# Antibody mutations against an HxlR family transcriptional regulator

The target is an HxlR family transcriptional regulator from Thermoactinomycetaceae, possibly a single domain of it.

Target sequence: MNRCICPKFEAAIEVLAKKWTGLIIRVLMEKTCRFRDIREQIPQMSERMLAERLKELESNGILVRNVYPETPVRVEYELTDKGRSIEPILDEIQHWAERHL

Starting antibody Fv, numbered sequentially along each chain: VH: EVQLQESGPSLVKPSQTLSLTCSVTGDSRPSNDASWIRKFPGNKLEYMGYIDAQGETYYHPSLKSRISITRDTSKNQYYLQLNSVTTEDTATYYCARNYLAYWGQGTSVTVSS VL: DIVLTQSPATLSVTPGDSVSLSCRASQSVFKYLHWYQQKSHESPRLLIKYASKSISGIPSRFSGSGSGTDFTLSINSVETEDFGMYFCQQDNAEPKTFGGGTKLEIK

Predicted structure:
């Protein structure tokens, strides 16, 4: 009997199912944000955890970190087109939550 | 305000290479995706390909042997090269960032001897 | 390639009418279907993303629905500036493809 778990699905879950990841993506869907902006929307998340999640999302091509050479340096985070394509997935999660939670 | 502007020749002879430039202004984010789309006479749109934030390219299979999309992030420019053109490549060419809803004004290219 | 079939090819209406434009995909694109408007001598404009998600700056009279293979763009109370071409586009599978378009014209 064939296993139903596709390696690509497993890889996607390994990234998208981590604590805070869905919330971070949802915040960035609204606007480009600085680190502090994201922290303010998700106050239970530690700064260390946010930094770790942003690094992982960047390495997976889901967001980009934009550095502007200002004084002080301005750093912003923005979803890529790949990252924005997660929106329908999050909408279905929201729908399920409204029905069952 | 983000603006995209296509530039390049309006007339190209058959068998030559069509080269177009997309210049992006009002946005200094060099890592976003960029797409090339063309509109044939008769209003048919074809998504030609794109270059993603990581520099990887994806091309329409019918064009794969003769298309190249590249970028120069320092100039915030994207380039389309289409080799061995024929009269069937006559179209209006657009660059775009589809998820950000920004399209250039388009440039009309005629392939004729 | 995923073929998107738009119908009708031309839709003639009087300003104030409400209309629906259809896009049918040859195989499921889930919610990865987008709608664009293109007026004469203009570039395409994104109206609706992911089948039903609104776009900032687009009038609320535009709405989208559907998933899988059947999609609809609805325009409540068409205005004179709405006349032009409407295209659906899918990015569920490569190559990304467009529908053949629906021309919305004044009756």
């Amino acid at each position: 009997m064939n296993r139903c778990i596709c390696p690509k699905f497993e890889a996607a879950i390994e990234v998208l199912a981590k604590k805070w990841t869905g919330l971070i993506i949802r915040v960035l869907m609204e606007k480009t944000c600085r680190f502090r902006d994201i922290r303010e929307q998700i106050p239970q998340m530690s700064e260390r955890m946010l930094a770790e999640r942003l690094k992982e999302l960047e390495s997976n091509g889901i967001l980009v970190r934009n550095v502007y050479p200002e004084t002080p340096v301005r750093v912003e985070y923005e979803l890529t087109d790949k990252g924005r394509s997660i929106e329908p997935i999050l909408d279905e999660i929201q729908h399920w939550a409204e029905r069952h939670l | 305000e983000v603006q995209l502007q296509e530039s390049g020749p309006s007339l190209v002879k058959p068998s030559q290479t069509l080269s177009l430039t997309c210049s992006v202004t009002g946005d200094s984010r060099p890592s976003n995706d960029a797409s090339w789309i063309r509109k044939f006479p008769g209003n048919k749109l074809e998504y030609m390909g794109y270059i993603d934030a990581q520099g990887e390219t994806y091309y329409h299979p019918s064009l794969k042997s003769r298309i190249s999309i590249t970028r120069d992030t320092s100039k915030n420019q994207y380039y389309l090269q289409l080799n061995s053109v024929t009269t069937e490549d006559t179209a209006t060419y657009y660059c775009a960032r589809n998820y950000l809803a920004y399209w250039g004004q388009g440039t009309s290219v005629t392939v004729s001897s | 390639d995923i073929v998107l079939t738009q119908s009708p090819a031309t839709l003639s209406v009087t300003p104030g009418d409400s209309v629906s434009l259809s896009c049918r995909a040859s195989q499921s694109v889930f919610k990865y279907l987008h709608w664009y408007q293109q007026k004469s001598h203009e570039s395409p404009r994104l109206l609706i993303k992911y089948a039903s998600k609104s776009i900032s700056g687009i009038p609320s009279r535009f709405s989208g629905s559907g998933s899988g293979t059947d999609f609809t763009l609805s325009i409540n109370s068409v205005e004179t500036e709405d006349f032009g071409m409407y295209f659906c586009q899918q990015d569920n599978a490569e190559p990304k493809t467009f529908g053949g378009g629906t021309k919305l014209e004044i009756k």

Every structure and binding outcome here comes from computation rather than experiment.

## Tyrosine contacts and CDR-H1

Problem 1. Explain what light-chain p.Tyr32Ile and p.Tyr50Ala together do to the predicted binding of the starting design.

Solution. They severely impair it. These tyrosines, in CDR-L1 and CDR-L2, hydrogen-bond to the target backbone at Ser85 and Arg84 respectively. Both rest against target Ser85 and Pro88, and Tyr50 also meets Glu87. The variant cannot be placed reliably, probably because smaller aliphatic groups leave this helical surface uncovered, though neither mutation is isolated.

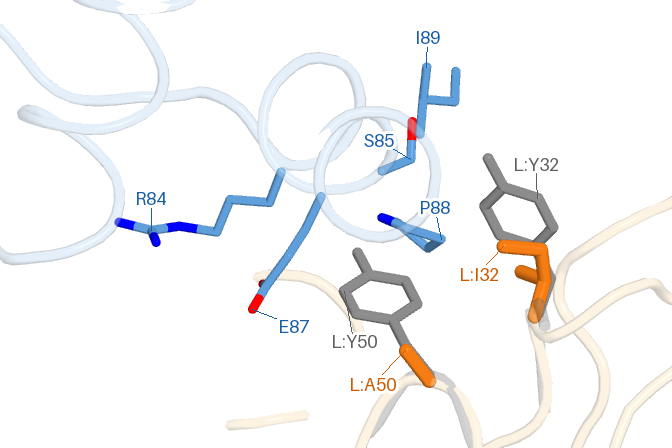
Light-chain p.Tyr32Ile and p.Tyr50Ala are overlaid on the earlier pose near target Arg84, Ser85, Glu87 and Pro88, with old side chains gray, new ones orange and target residues blue. Each close-up shows one of several predicted models, with close polar atoms joined by dashes; the text counts only contacts that most of the models share.

Problem 2. Is the heavy-chain p.Tyr99Asp version predicted to bind better than the best design so far?

Solution. No, it is a far poorer binder in the model. This CDR-H3 tyrosine lies against target Asp81 and Arg84, and with aspartate no dependable pose emerges. A short acid plausibly loses packing while bringing negative charge toward Asp81.

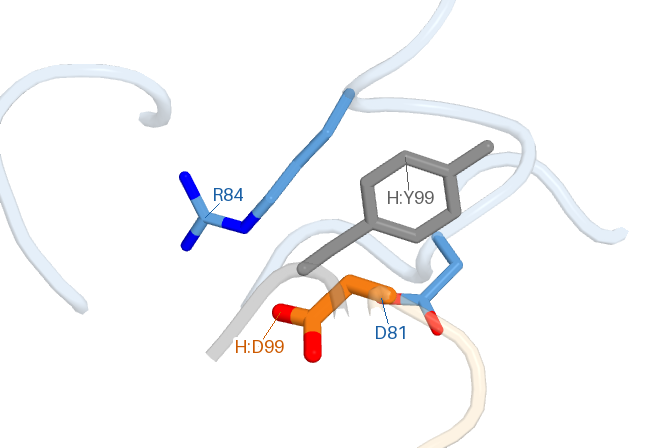
Heavy-chain p.Tyr99Asp is overlaid on the earlier pose beside target Asp81 and Arg84.

Problem 3. Would heavy-chain p.Arg29Ile be expected to bind less well than the best design so far?

Solution. Yes, much less well by prediction. This CDR-H1 arginine only grazes target Thr32, Asn66, Tyr68 and Glu78, yet isoleucine leaves the pose uncertain. Such light contacts hardly explain the loss, although positive charge near Glu78 may matter.

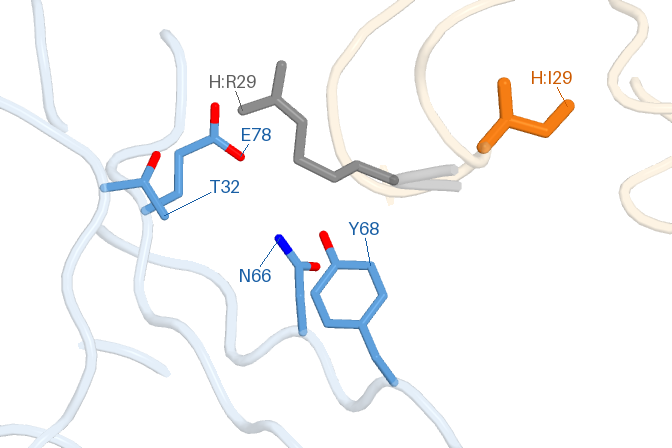
Heavy-chain p.Arg29Ile is overlaid on the earlier pose near target Thr32, Asn66, Tyr68 and Glu78.

Problem 4. What do heavy-chain p.Ser28Val and light-chain p.Tyr50Glu together do to modelled binding?

Solution. They greatly weaken it, and no convincing complex forms. Heavy-chain Ser28, in CDR-H1, has no lasting target contact. Suspicion therefore falls on the light-chain mutation, which swaps a well-packed ring for an acid beside target Glu87, but the pair cannot prove this.

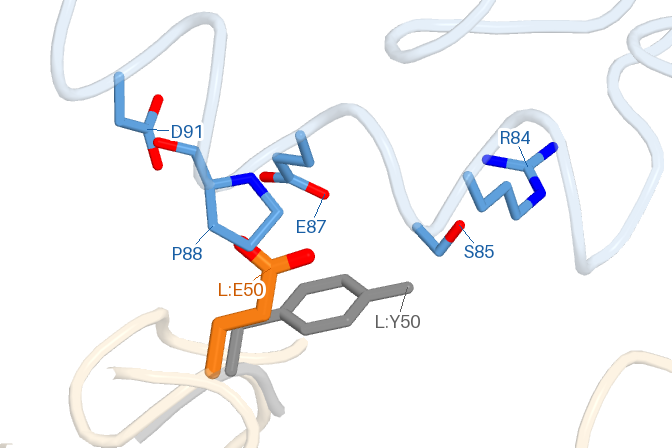
Light-chain p.Tyr50Glu is overlaid on the earlier pose near target Arg84, Ser85, Glu87 and Pro88.

Problem 5. Could you check whether heavy-chain p.Asp33Asn with light-chain p.Lys49Asn gives a better predicted binder than the best design so far?

Solution. No, it gives a much poorer one, with no settled pose. Heavy-chain Asp33, in CDR-H1, touches target Asp81 despite their like charges, while light-chain framework Lys49 forms a salt bridge with target Glu87. Any relief of repulsion may be outweighed by losing that bridge, or the aspartate itself may be needed.

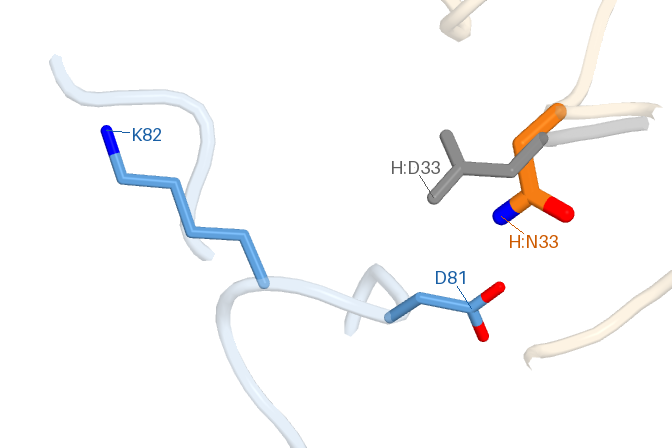
Heavy-chain p.Asp33Asn is overlaid on the earlier pose beside target Asp81 and Lys82.

Problem 6. Would heavy-chain p.Asp33Lys bind less well in the model than the best design so far?

Solution. Yes, far less well. Lysine should complement target Asp81 better than aspartate does, yet the model finds no trustworthy pose. Fit may count for more than charge pairing here, and target Lys82 is also nearby.

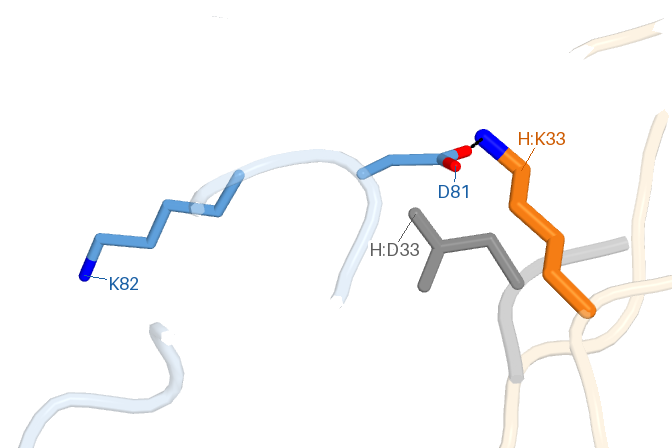
Heavy-chain p.Asp33Lys is shown with target Asp81 and Lys82.

Problem 7. Explain how heavy-chain p.Arg29Leu affects predicted binding.

Solution. It sharply impairs it. Arginine's faint contacts around target Tyr68 and Glu78 again give way to an uncertain pose. Since leucine and isoleucine fare alike, lost charge or reach seems a likelier cause than branching pattern.

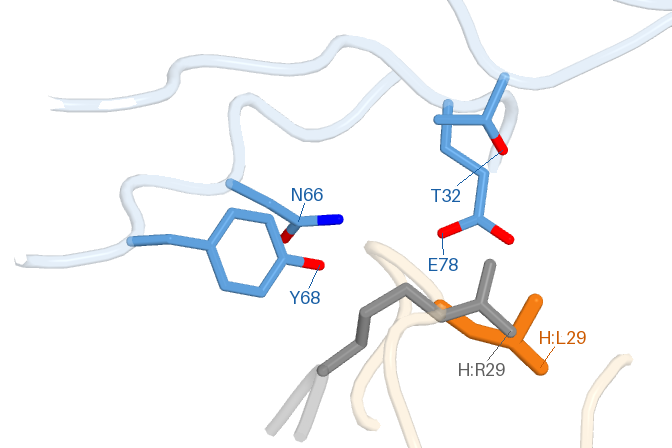
Heavy-chain p.Arg29Leu is overlaid on the earlier pose near target Thr32, Asn66, Tyr68 and Glu78.

## CDR-H3 and the neighboring loops

Problem 8. Is the heavy-chain p.Tyr99Met version a better predicted binder than the best design so far?

Solution. Yes, it is the better binder in the model, and the mutation is carried forward. Methionine keeps tyrosine's packing against target Asp81 and Arg84, and its backbone gains a hydrogen bond to Asp81, although light-chain Tyr50 loses contact with target Ser85. A flexible, uncharged side chain may let the loop settle closer while supplying bulk that aspartate lacks.

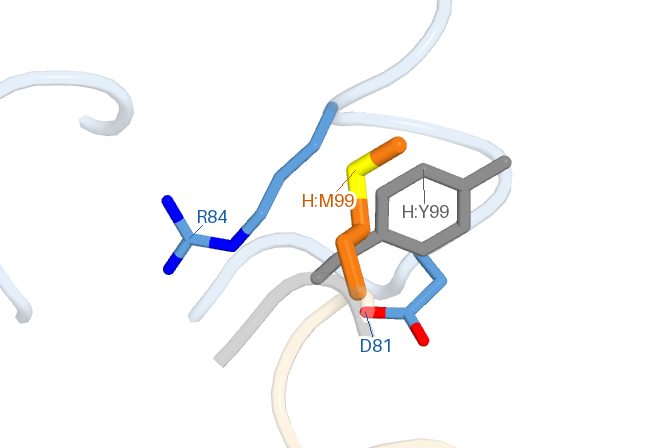
Heavy-chain p.Tyr99Met is shown with target Asp81 and Arg84.

Problem 9. Would heavy-chain p.Gln54Lys be expected to bind less well than the best design so far?

Solution. No, it is predicted to bind better, and it is kept. This CDR-H2 position only brushes the target, at Gly61 and Thr80 before and at Ser59 and Gly61 afterward, so the benefit looks indirect. Heavy-chain Ser31 gains a hydrogen bond to target Asn66, and heavy-chain Asn32 settles against target Val64 and Thr80. Meanwhile heavy-chain Arg29 gives up a hydrogen bond to target Thr32 and a salt bridge with Glu78.

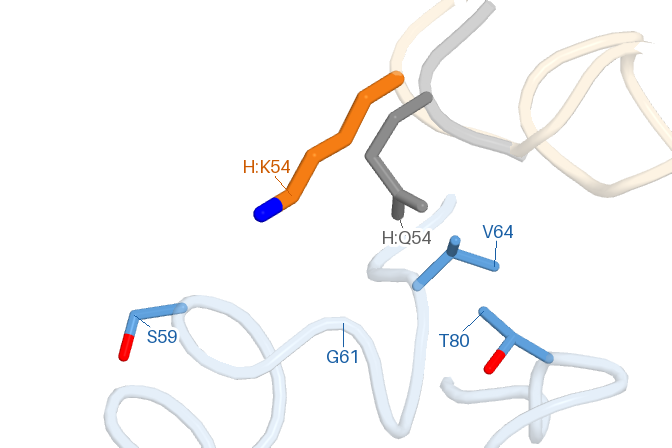
Heavy-chain p.Gln54Lys is shown with target Ser59, Gly61, Val64 and Thr80.

Problem 10. What does light-chain p.Tyr32Val do to computed binding?

Solution. It greatly impairs it. Tyrosine hydrogen-bonds to the backbone of target Ser85 and covers Ser85 and Pro88, whereas valine makes no lasting contact, presumably being too short. The heavy-chain contacts with target Asn66 and Val64 from round 9 also disappear. This round shows that the tyrosine matters on its own.

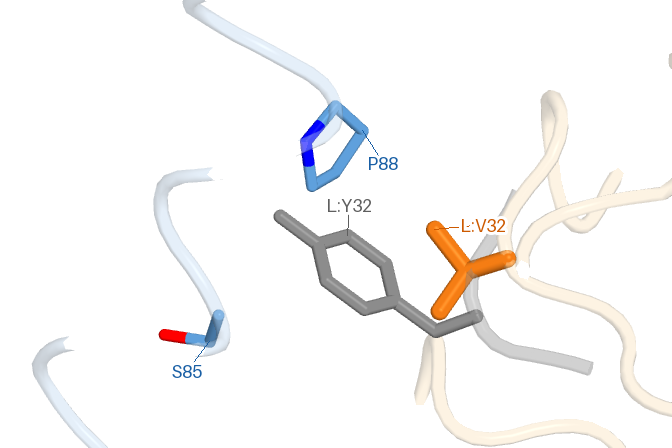
Light-chain p.Tyr32Val is shown with target Ser85 and Pro88.

Problem 11. Do heavy-chain p.Asp33Tyr and p.Asn98His together make a better predicted binder than the best design so far?

Solution. No, they make a far poorer one. Heavy-chain Asp33 by now hydrogen-bonds to the backbone of target Asp81, and tyrosine keeps only the packing. In CDR-H3, Asn98 packs against and hydrogen-bonds to target Arg84, whereas histidine merely grazes Asp81. The pose shifts, and heavy-chain Asn32 loses target Val64, Leu79 and Thr80. Either ring could be too bulky.

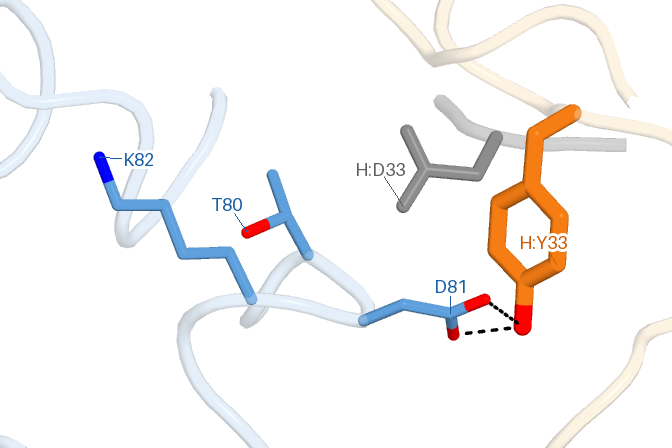
Heavy-chain p.Asp33Tyr is shown with target Thr80, Asp81 and Lys82.

Problem 12. Would heavy-chain p.Arg29Lys bind less well in the model than the best design so far?

Solution. No, about as well, so arginine stays. Arginine now lies against target Tyr68 and hydrogen-bonds to it through its own backbone, while lysine makes only glancing contact. Together with rounds 3 and 7, this suggests that a long, positive side chain matters more than those particular contacts.

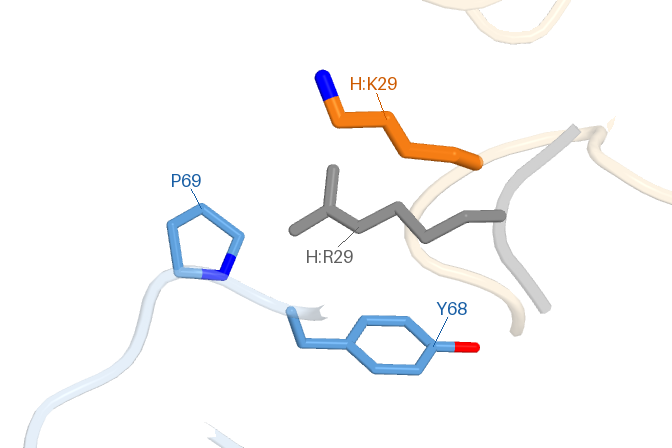
Heavy-chain p.Arg29Lys is shown with target Tyr68 and Pro69.

Problem 13. Explain what heavy-chain p.Asn98Thr does to predicted binding.

Solution. It leaves it essentially unchanged and is not adopted. Threonine still rests against target Arg84 but lacks asparagine's hydrogen bond. Elsewhere, heavy-chain Arg29 regains its salt bridge with target Glu78, and heavy-chain Pro30 meets target Asn66 as heavy-chain Ser31 loses its bond there. These changes may offset one another.

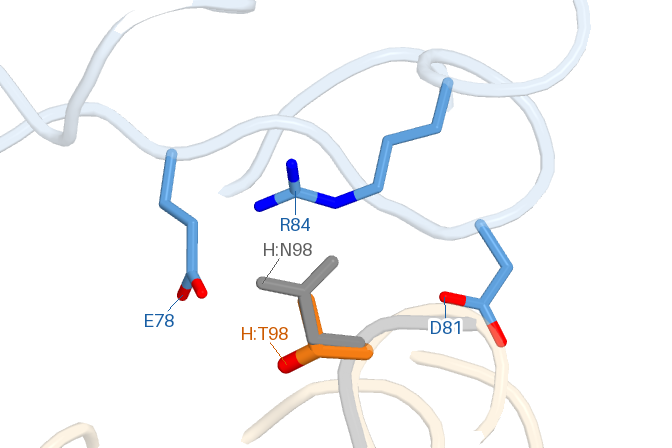
Heavy-chain p.Asn98Thr is shown with target Glu78, Asp81 and Arg84.

## CDR-L2 and the heavy-chain loops

Problem 14. Is the version with heavy-chain p.Ser31Asn and light-chain p.Tyr50Phe a better predicted binder than the best design so far?

Solution. Yes, it is, and both mutations are carried forward. In CDR-H1, serine's hydrogen bond to target Asn66 gives way to light contact with Val64 and Asn66. Phenylalanine loses tyrosine's bond to the backbone of target Arg84, but keeps Glu87 and Pro88 and restores packing against Ser85. The ring thus appears more important than its hydroxyl, though neither mutation can take sole credit.

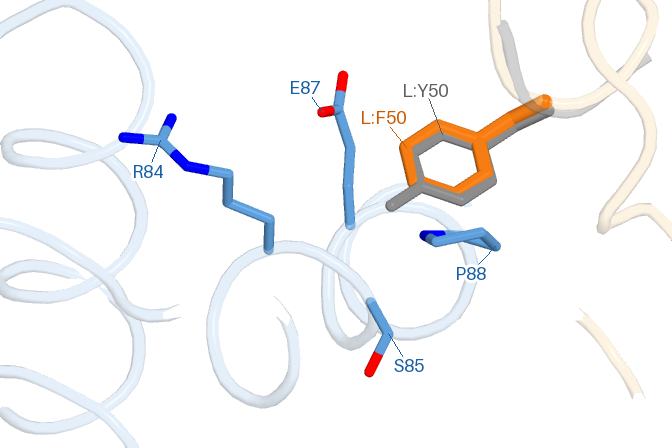
Light-chain p.Tyr50Phe is shown with target Arg84, Ser85, Glu87 and Pro88.

Problem 15. Would heavy-chain p.Glu56Lys be expected to bind less well than the best design so far?

Solution. No, predicted binding is about the same, and glutamate stays. Neither side chain at this CDR-H2 position keeps contact with the target, which probably explains why reversing the charge matters so little.

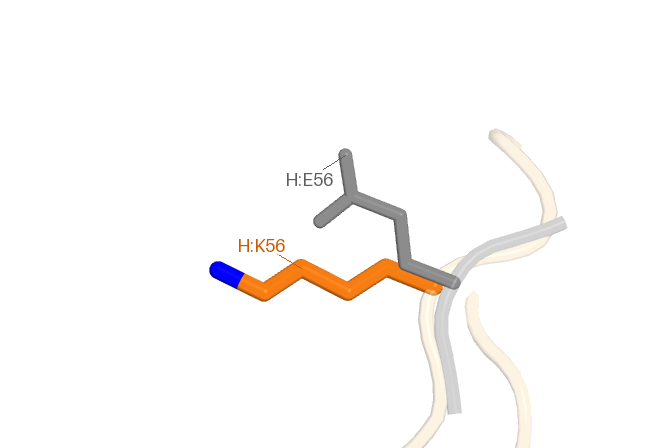
Heavy-chain p.Glu56Lys is shown with no target residue close enough to draw.

Problem 16. What does heavy-chain p.Asn98Thr do to modelled binding now that the round 14 mutations are present?

Solution. It again leaves it about the same and is not kept. Packing against target Arg84 survives while the hydrogen bond goes, suggesting that this bond is dispensable when a small, neutral side chain fills the space.

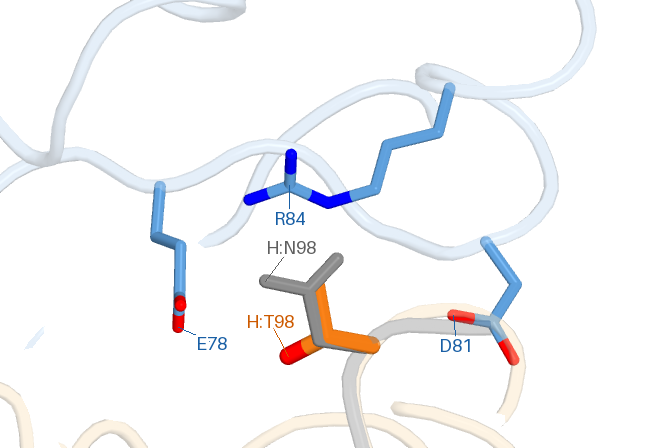
Heavy-chain p.Asn98Thr is shown with target Glu78, Asp81 and Arg84.

Problem 17. Is the heavy-chain p.Asn98Asp version a better predicted binder than the best design so far?

Solution. No, it is a poorer one. Aspartate keeps the packing and turns the hydrogen bond with target Arg84 into a salt bridge, but it also sits close to target Glu78. Repulsion, perhaps with the cost of burying a charge, seems to outweigh the new bridge.

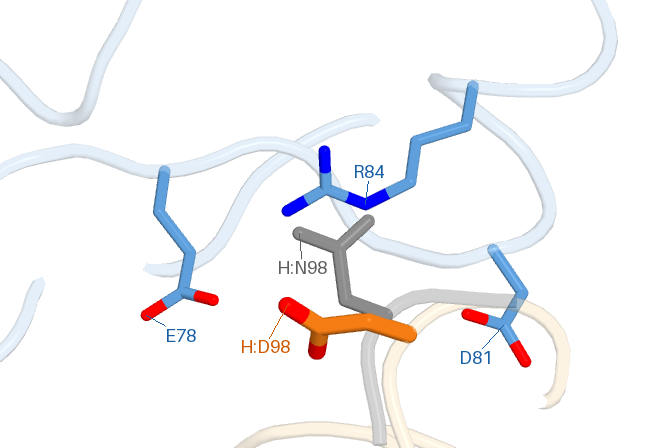
Heavy-chain p.Asn98Asp is shown with target Glu78, Asp81 and Arg84.

Problem 18. Would heavy-chain p.Ser28Val alone bind less well in the model than the best design so far?

Solution. No, about as well, and serine stays. Serine only skims target Tyr68, whereas valine packs against it and adds a hydrogen bond from its own backbone, with no evident gain. This tolerance, though seen in a later design, points to light-chain p.Tyr50Glu as the likely trouble in round 4.

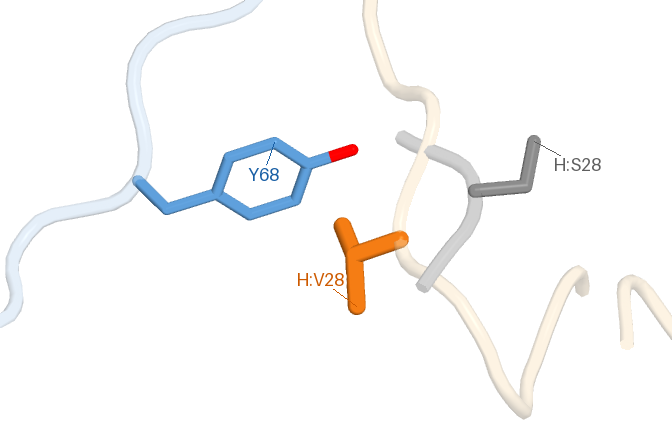
Heavy-chain p.Ser28Val is shown with target Tyr68.

## The whole interface

The best design overall comes from round 14 and carries heavy-chain p.Ser31Asn, p.Gln54Lys and p.Tyr99Met with light-chain p.Tyr50Phe. Its interface is modelled with confidence, and it is predicted to bind far better than the starting design.

Final sequence: VH: EVQLQESGPSLVKPSQTLSLTCSVTGDSRPNNDASWIRKFPGNKLEYMGYIDAKGETYYHPSLKSRISITRDTSKNQYYLQLNSVTTEDTATYYCARNMLAYWGQGTSVTVSS VL: DIVLTQSPATLSVTPGDSVSLSCRASQSVFKYLHWYQQKSHESPRLLIKFASKSISGIPSRFSGSGSGTDFTLSINSVETEDFGMYFCQQDNAEPKTFGGGTKLEIK

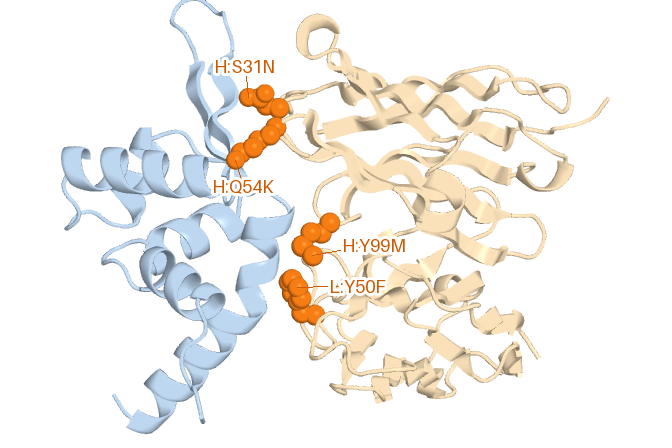
The final complex is shown with the target pale blue, the binder pale orange and side chains that differ from the start as orange spheres.

The predictions favor aromatic cover over the target's helical Ser85 and Pro88, from tyrosine at light-chain 32 and a ring at light-chain 50. Beside these, light-chain Lys49 and Lys53 both pair with target Glu87, and Lys53 also with Asp91, though neither lysine is tested alone.

Around target Asp81 and Arg84, they favor methionine at heavy-chain 99, a small neutral residue at 98, and aspartate at 33, which bonds to the target backbone despite the like charge. Toward the target's strands, heavy-chain Asn32 contacts Val64 and hydrogen-bonds to Glu78 and the Leu79 backbone, while heavy-chain 29, by target Tyr68, does best with arginine or lysine. Lysine at heavy-chain 54 seems to help indirectly.

The predictions disfavor small aliphatic replacements for the light-chain rings, isoleucine or leucine at heavy-chain 29, lysine at heavy-chain 33, and new acids at heavy-chain 98, heavy-chain 99 and probably light-chain 50, each of which lies near an acidic target residue.